A nanobody against a DUF5753 domain-containing protein from Streptosporangiaceae

The nanobody covers a surface of the target formed by several strands and their adjoining loops, where nonpolar side chains lie alongside charged ones. Structures and effects on binding all come from computational prediction, and none is measured.

Target sequence: MDIRRTTVPGSGIIHHYDTRQGDHVGVMVFDDGRRALMIYDGGDADVPSHVVDLDGDEADWVAELLHSRSLADRLSAVERRLAQLIGRRS

Starting nanobody: DVQLVESGGGVVQPGGSLRLSCVASGYTGSFYEQGWYRQAPGKEREKVAHILFDGSTKYADSAKGRFTISRDESKNTVYLQMNSLRPEDTAAYYCRAFPIRLLRFYWGQGTLVTVSS

Structure prediction before any mutation:
């Protein structure tokens, strides 16, 4: 996986990834803690075609779901925790 | 609200020149990208040129050598200098901007350029 960085002075850093399937994804990390997901659809490598603005809590939630260790194990753990929180004991 | 207003379009003979302007209002921060697009009747909108936050520029093949994008930050204005105009350049020209802190693309209303022989 090839990882590149673009510094946007006064705002933050864009981390670029090229996936093995040929998708170009960027993650903008703002100095204030905001995150944005950026999709580059091949028409222009310098300008994203779609942008998703995430606040810190939203970014944390998405990152937790994207953890690479055994997706099945992580999913099972989340399902068990949700079952506990929904009040199995009520 | 961010508003982009284009001006400078008109009717010109082949070989002539025009300078388009795009004035941005309602935003006081930096732009990640500012650019010009055009759409001829019956065709898809296409990029003509862009200028990035670092001043680097990129041009469509059809524009290289004839058009120049530039920016005057003190006037919050982006320009497209169009030289050696051809009938094929006839289109509505649109300004687009990406203000980095808003994470959205904004479009102007467009300005018409007609190159008639």
């Amino acid at each position: 996986m090839d990882i590149r960085r673009t510094t946007v002075p006064g705002s933050g850093i864009i981390h670029h990834y090229d996936t093995r399937q040929g998708d170009h994804v960027g993650v903008m990390v703002f100095d204030d803690g905001r995150r944005a997901l950026m999709i580059y659809d091949g028409g222009d490598a310098d300008v994203p075609s779609h942008v998703v603005d995430l606040d810190g809590d939203e970014a944390d939630w998405v990152a937790e779901l994207l953890h690479s260790r055994s997706l099945a194990d992580r999913l099972s753990a989340v399902e068990r925790r949700l079952a506990q929180l929904i009040g199995r004991r009520s | 609200d961010v508003q982009l207003v284009e001006s400078g379009g008109g009717v010109v003979q082949p070989g002539g020149s025009l300078r388009l302007s795009c004035v941005a209002s309602g935003y006081t921060g930096s732009f990640y990208e500012q650019g010009w697009y055009r759409q001829a009747p019956g065709k898809e909108r296409e990029k003509v040129a862009h200028i990035l936050f670092d001043g680097s520029t990129k041009y469509a093949d059809s524009a290289k050598g004839r058009f120049t994008i530039s920016r005057d930050e003190s006037k919050n204005t982006v320009y497209l200098q169009m030289n050696s105009l051809r009938p094929e350049d006839t289109a509505a020209y649109y300004c687009r901007a990406f203000p980095i802190r808003l994470l959205r693309f904004y479009w102007g209303q467009g300005t018409l350029v007609t190159v008639s022989s």

Residues are numbered sequentially along each chain rather than by an antibody convention. Each design is made from and compared with the reference, the best sequence so far, which is initially the starting nanobody.

(1) Mutating F to H at position 105, in CDR3, is disfavored by the calculation. The phenylalanine rests against target V47 and P48, whereas histidine makes a hydrogen bond to the P48 backbone instead. That bond apparently does not repay the loss of nonpolar contact.

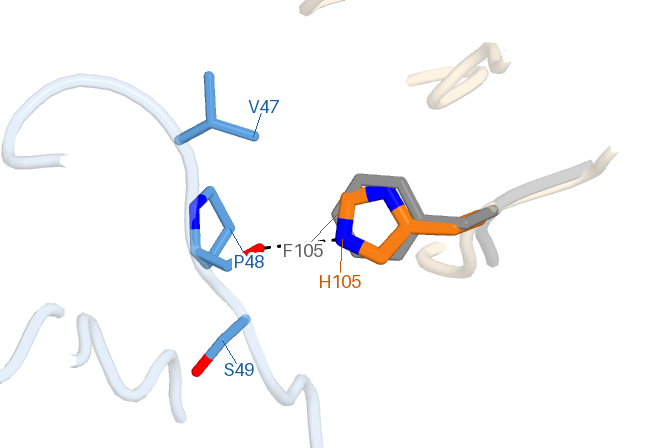
F to H at position 105 beside target V47, P48 and S49, with the old side chain gray, the new one orange and target residues blue. Only one of the repeated predictions is pictured each time, with dashes for its possible hydrogen bonds; only those that persist from model to model count as bonds in the text.

(2) F to Y at position 105 is predicted to be tolerated, with no clear gain, so the reference stays. Tyrosine gives up target V47 and bonds to the P48 backbone, but unlike histidine it also stays packed against P48. Keeping a six-membered aromatic ring there may explain the difference.

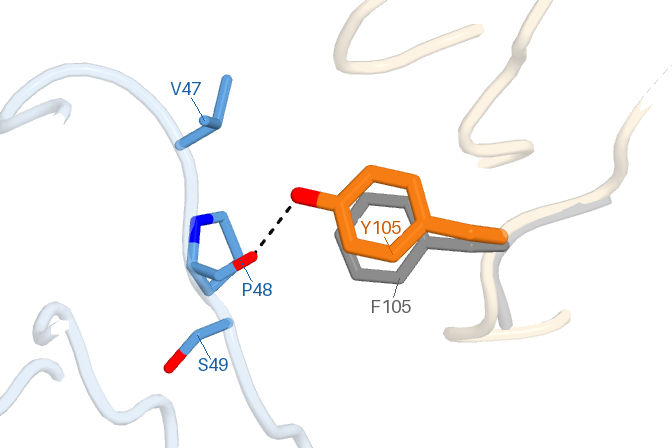
F to Y at position 105, with target V47, P48 and S49.

(3) The design with F to L at position 53, in CDR2, is predicted to bind far worse. Phenylalanine lies along target T6, T7, V8 and P9; with leucine, no reliable binding arrangement emerges. Hydrophobicity alone seems insufficient, and this stretch may need a broad, flat ring.

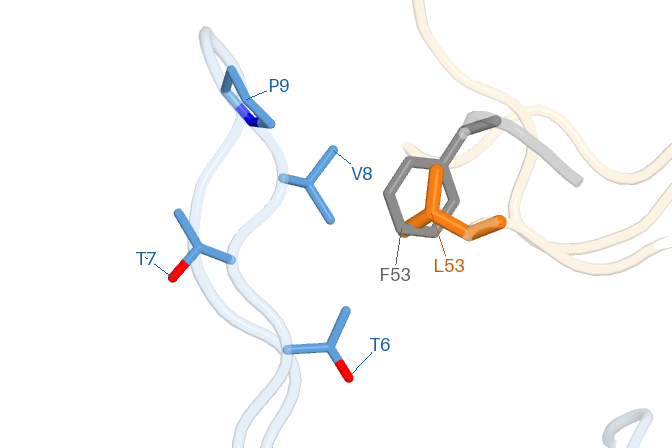
F to L at position 53, with target T6, T7, V8 and P9.

(4) Y to I at position 32, in CDR1, comes out behind in the prediction. Tyrosine touches target V8 and I14 while hydrogen bonding to the backbone of target D46. Isoleucine is shorter and has no hydroxyl, a plausible handicap, although its placement is too uncertain for contacts to be assigned.

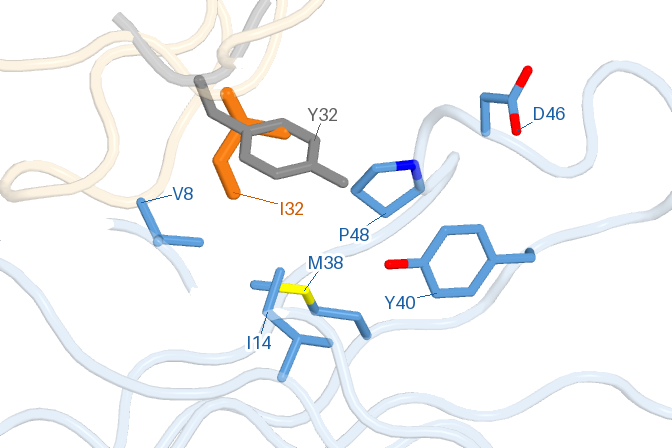
Y to I at position 32, with target residues including V8, I14 and D46.

(5) R to E at position 101, in CDR3, is expected to enhance affinity. Arginine forms a salt bridge with target D32 but sits close to the like charge of target R34. Glutamate keeps the backbone hydrogen bond to R34, forms a salt bridge with it, hydrogen bonds to target S11 and touches F30. Turning repulsion into attraction, together with the added contacts, probably outweighs losing the D32 pairing and the contact of binder I100 with S11. This design becomes the reference.

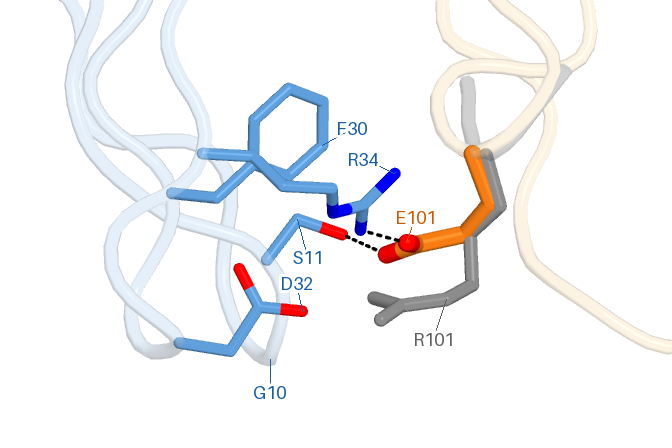
R to E at position 101, with target residues including S11, F30, D32 and R34.

(6) R to K at position 104, also in CDR3, is favored by the calculation. Both residues are positively charged and neither touches the target consistently, so the contacts do not explain the result. K104 is carried forward with E101.

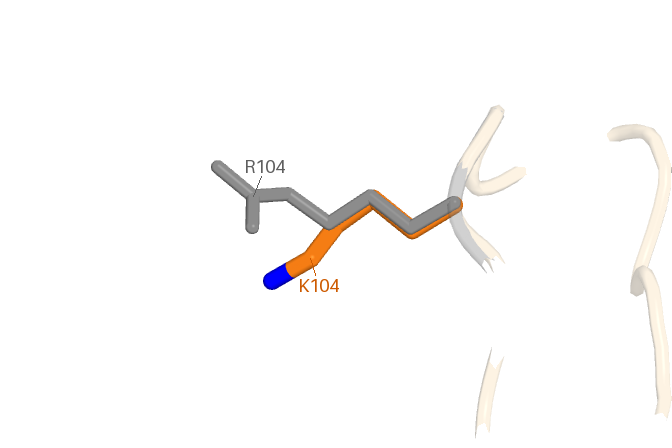
R to K at position 104, with no target residue near enough to be drawn.

(7) E to Y at position 33, in CDR1, is predicted to be damaging. Both side chains touch target V47, but the surroundings change. Binder H50 gains packing and a hydrogen bond with target D46, while binder Y32 loses its bond to the D46 backbone and binder F53 leaves target T7. The bulkier ring may unsettle its neighbors.

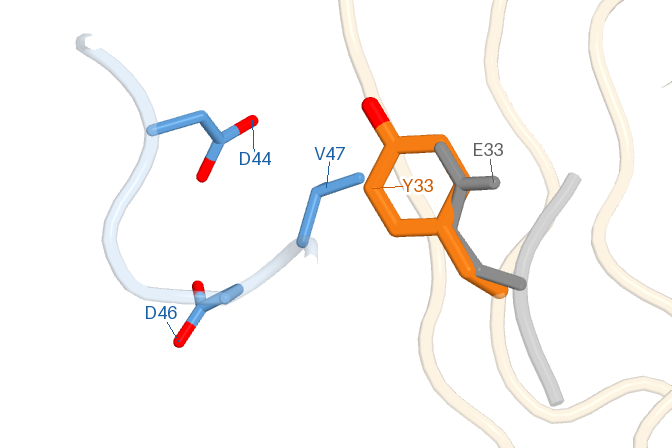
E to Y at position 33, with target D44, D46 and V47.

(8) F to H at position 105, now on the reference carrying E101 and K104, is predicted to bind worse. Nonpolar contact with target V47 and P48 again gives way to a hydrogen bond with the P48 backbone. Binder H50 gains contact with target D46, and binder I100 loses target F30. The exchange appears no more useful in this background.

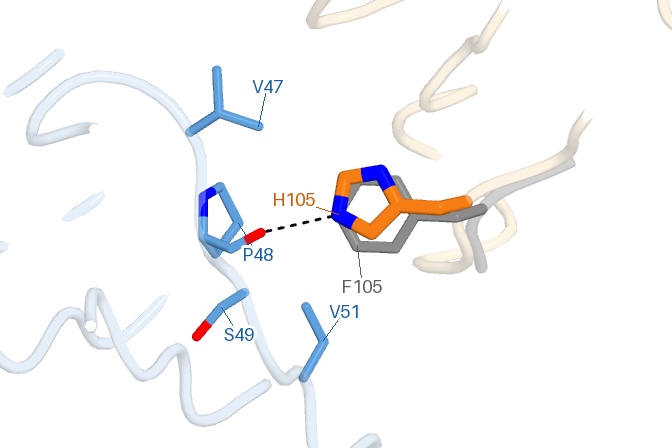
F to H at position 105, with target V47, P48, S49 and V51.

(9) G to H at position 29, in CDR1, comes out ahead in the prediction. Neither residue makes lasting contact with the target. Elsewhere, binder I100 trades target F30 for V8 and M38, binder F105 reaches target V51, and binder F53 loses target T7. Replacing a flexible glycine may alter how the loops settle, an indirect effect that remains conjecture. H29 joins E101 and K104 in the reference.

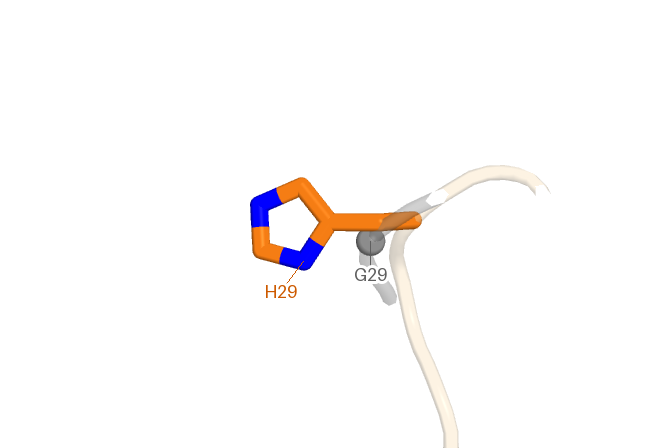
G to H at position 29, with no target residue near enough to be drawn.

(10) E to Y at position 33, repeated with H29 present, is expected to reduce affinity. Contact with target V47 persists, and binder H50 again engages target D46 while binder Y32 loses its backbone hydrogen bond there. Binder F105 also loses target V51. The recurrence suggests that the new H50 contacts cannot substitute for the Y32 bond.

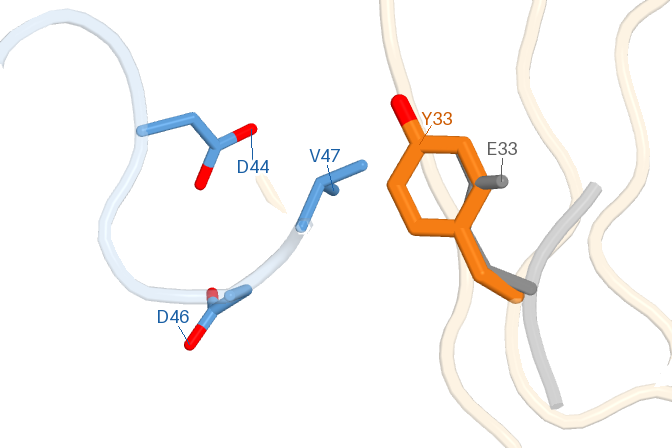
E to Y at position 33, with target D44, D46 and V47.

(11) The calculation strongly disfavors F to G at position 53. Glycine keeps none of the ring's contacts with target T6, V8 and P9, and binder F105 loses target V51 as well. Taken with the leucine result, this points to the aromatic ring as an anchor.

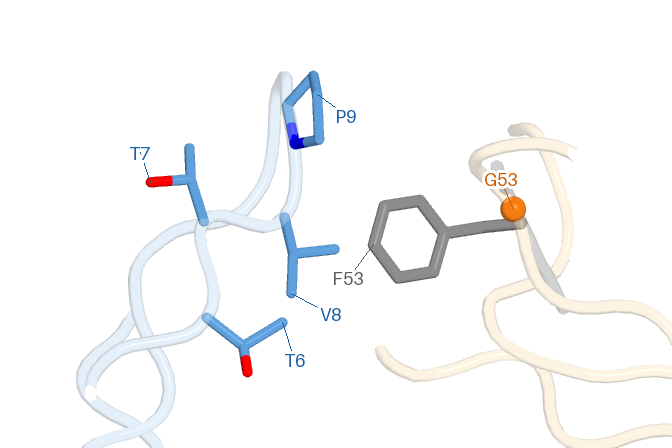
F to G at position 53, with target T6, T7, V8 and P9.

(12) Y to R at position 32 is predicted to be severely damaging. Tyrosine bridges target V8, I14 and the D46 backbone, whereas the arginine design yields no dependable model of the complex. Arginine has length and can donate hydrogen bonds, but its charge is presumably ill suited to the nonpolar V8 and I14.

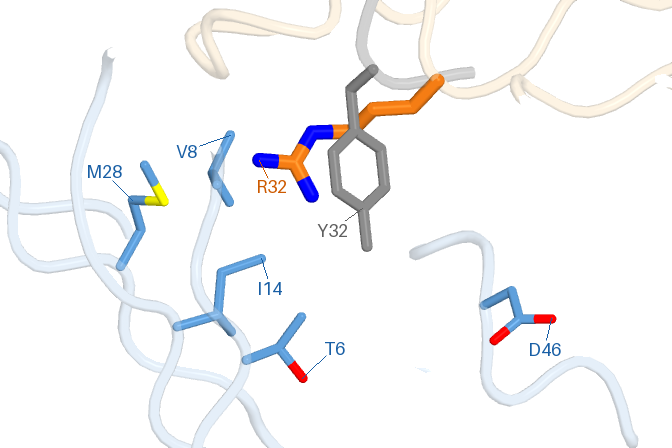
Y to R at position 32, with target residues including V8, I14 and D46.

(13) With F to Q at position 105, the design falls behind in the prediction. Phenylalanine, which now lies against target P48 and V51, gives way to an amide that only hydrogen bonds to the P48 backbone. Binder H50 gains contact with target D46 but loses its bond to D44. As with histidine, a polar link seems a poor replacement for packing.

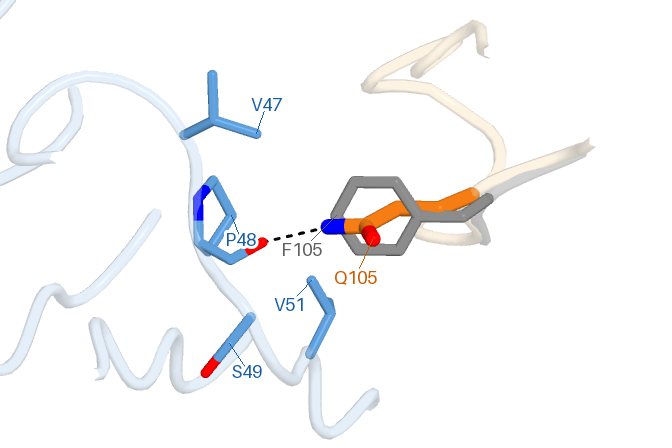
F to Q at position 105, with target V47, P48, S49 and V51.

(14) E to G at position 33 is disfavored by the calculation. Contact with target V47 disappears and binder H50 loses its hydrogen bond to target D44, although binder F105 gains target S49. Since tyrosine also fares worse despite touching V47, glutamate may matter partly by keeping neighboring side chains in place.

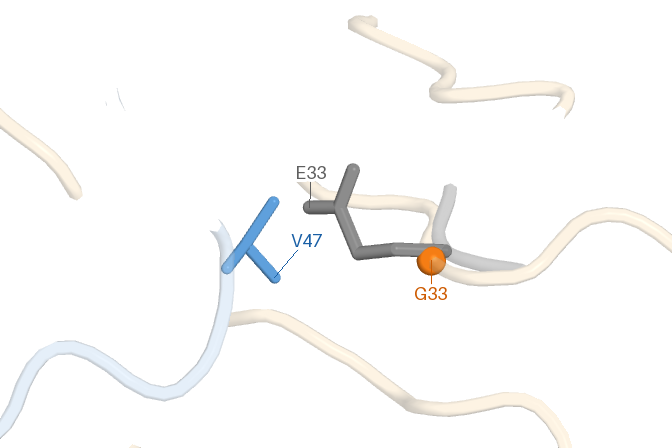
E to G at position 33, with target V47.

(15) I to P at position 100, in CDR3, is expected to reduce affinity sharply. Isoleucine nestles against target V8, M28 and M38, while proline touches only S11. Binder F98 also loses target P48, and binder E101 loses both F30 and its salt bridge with R34. Proline probably combines poor reach into the hydrophobic patch with a backbone constraint that distorts the loop.

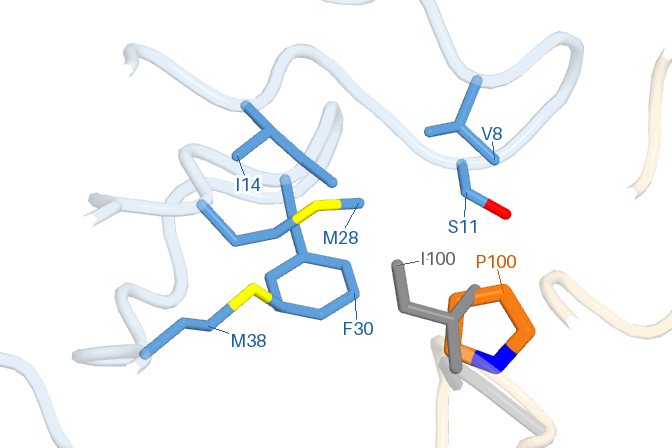
I to P at position 100, with target residues including V8, S11, M28 and M38.

(16) Y to I at position 32, made on the current reference, is predicted to bind far worse. Isoleucine retains target I14 but loses V8 and the hydrogen bond to the D46 backbone. Binder F98 loses target M38, binder I100 loses V8 and M38, and binder E101 comes near the like charge of target D32. The tyrosine thus appears to support CDR3 in addition to making its own contacts.

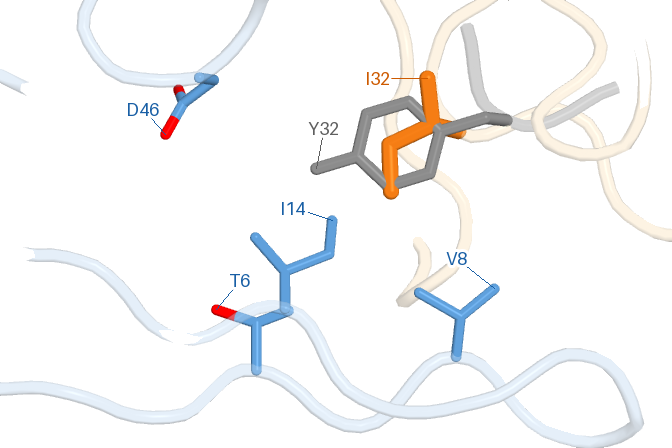
Y to I at position 32, with target T6, V8, I14 and D46.

The best sequence overall is design 9, which carries R to E at position 101, R to K at position 104 and G to H at position 29. It is predicted to bind far better than the starting nanobody, and its modelled interface is moderately confident.

Final nanobody: DVQLVESGGGVVQPGGSLRLSCVASGYTHSFYEQGWYRQAPGKEREKVAHILFDGSTKYADSAKGRFTISRDESKNTVYLQMNSLRPEDTAAYYCRAFPIELLKFYWGQGTLVTVSS

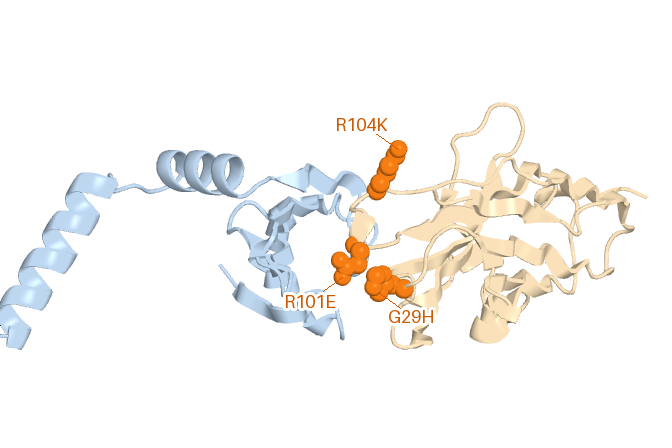
The whole final complex, with the target pale blue, the binder pale orange and the side chains that differ from the start as orange spheres.

For this target, the predictions favor hydrophobic anchors bordered by matched charges. The binder positions most sensitive to the mutations tried call for tyrosine at 32, spanning target V8, I14 and the D46 backbone; phenylalanine at 53, along T6, V8 and P9; and isoleucine at 100, against V8, M28 and M38. Position 105 prefers a six-membered aromatic ring against target P48, position 101 an acid facing target R34, and position 33 glutamate beside target V47. Histidine at 29 and lysine at 104 are favored without steady contacts of their own.

Other binder residues complete the modelled interface but are not mutated here, so their preferences are untested. F98 and L103 cover the nonpolar surface around target V51, while K47 and H50 meet target D44, and L52 and K58 meet target D46. The predictions argue against shrinking or charging the aromatic anchors, trading the packing at 105 for a hydrogen bond alone, placing proline at 100 or a positive charge at 101, and replacing the glutamate at 33 with tyrosine or glycine.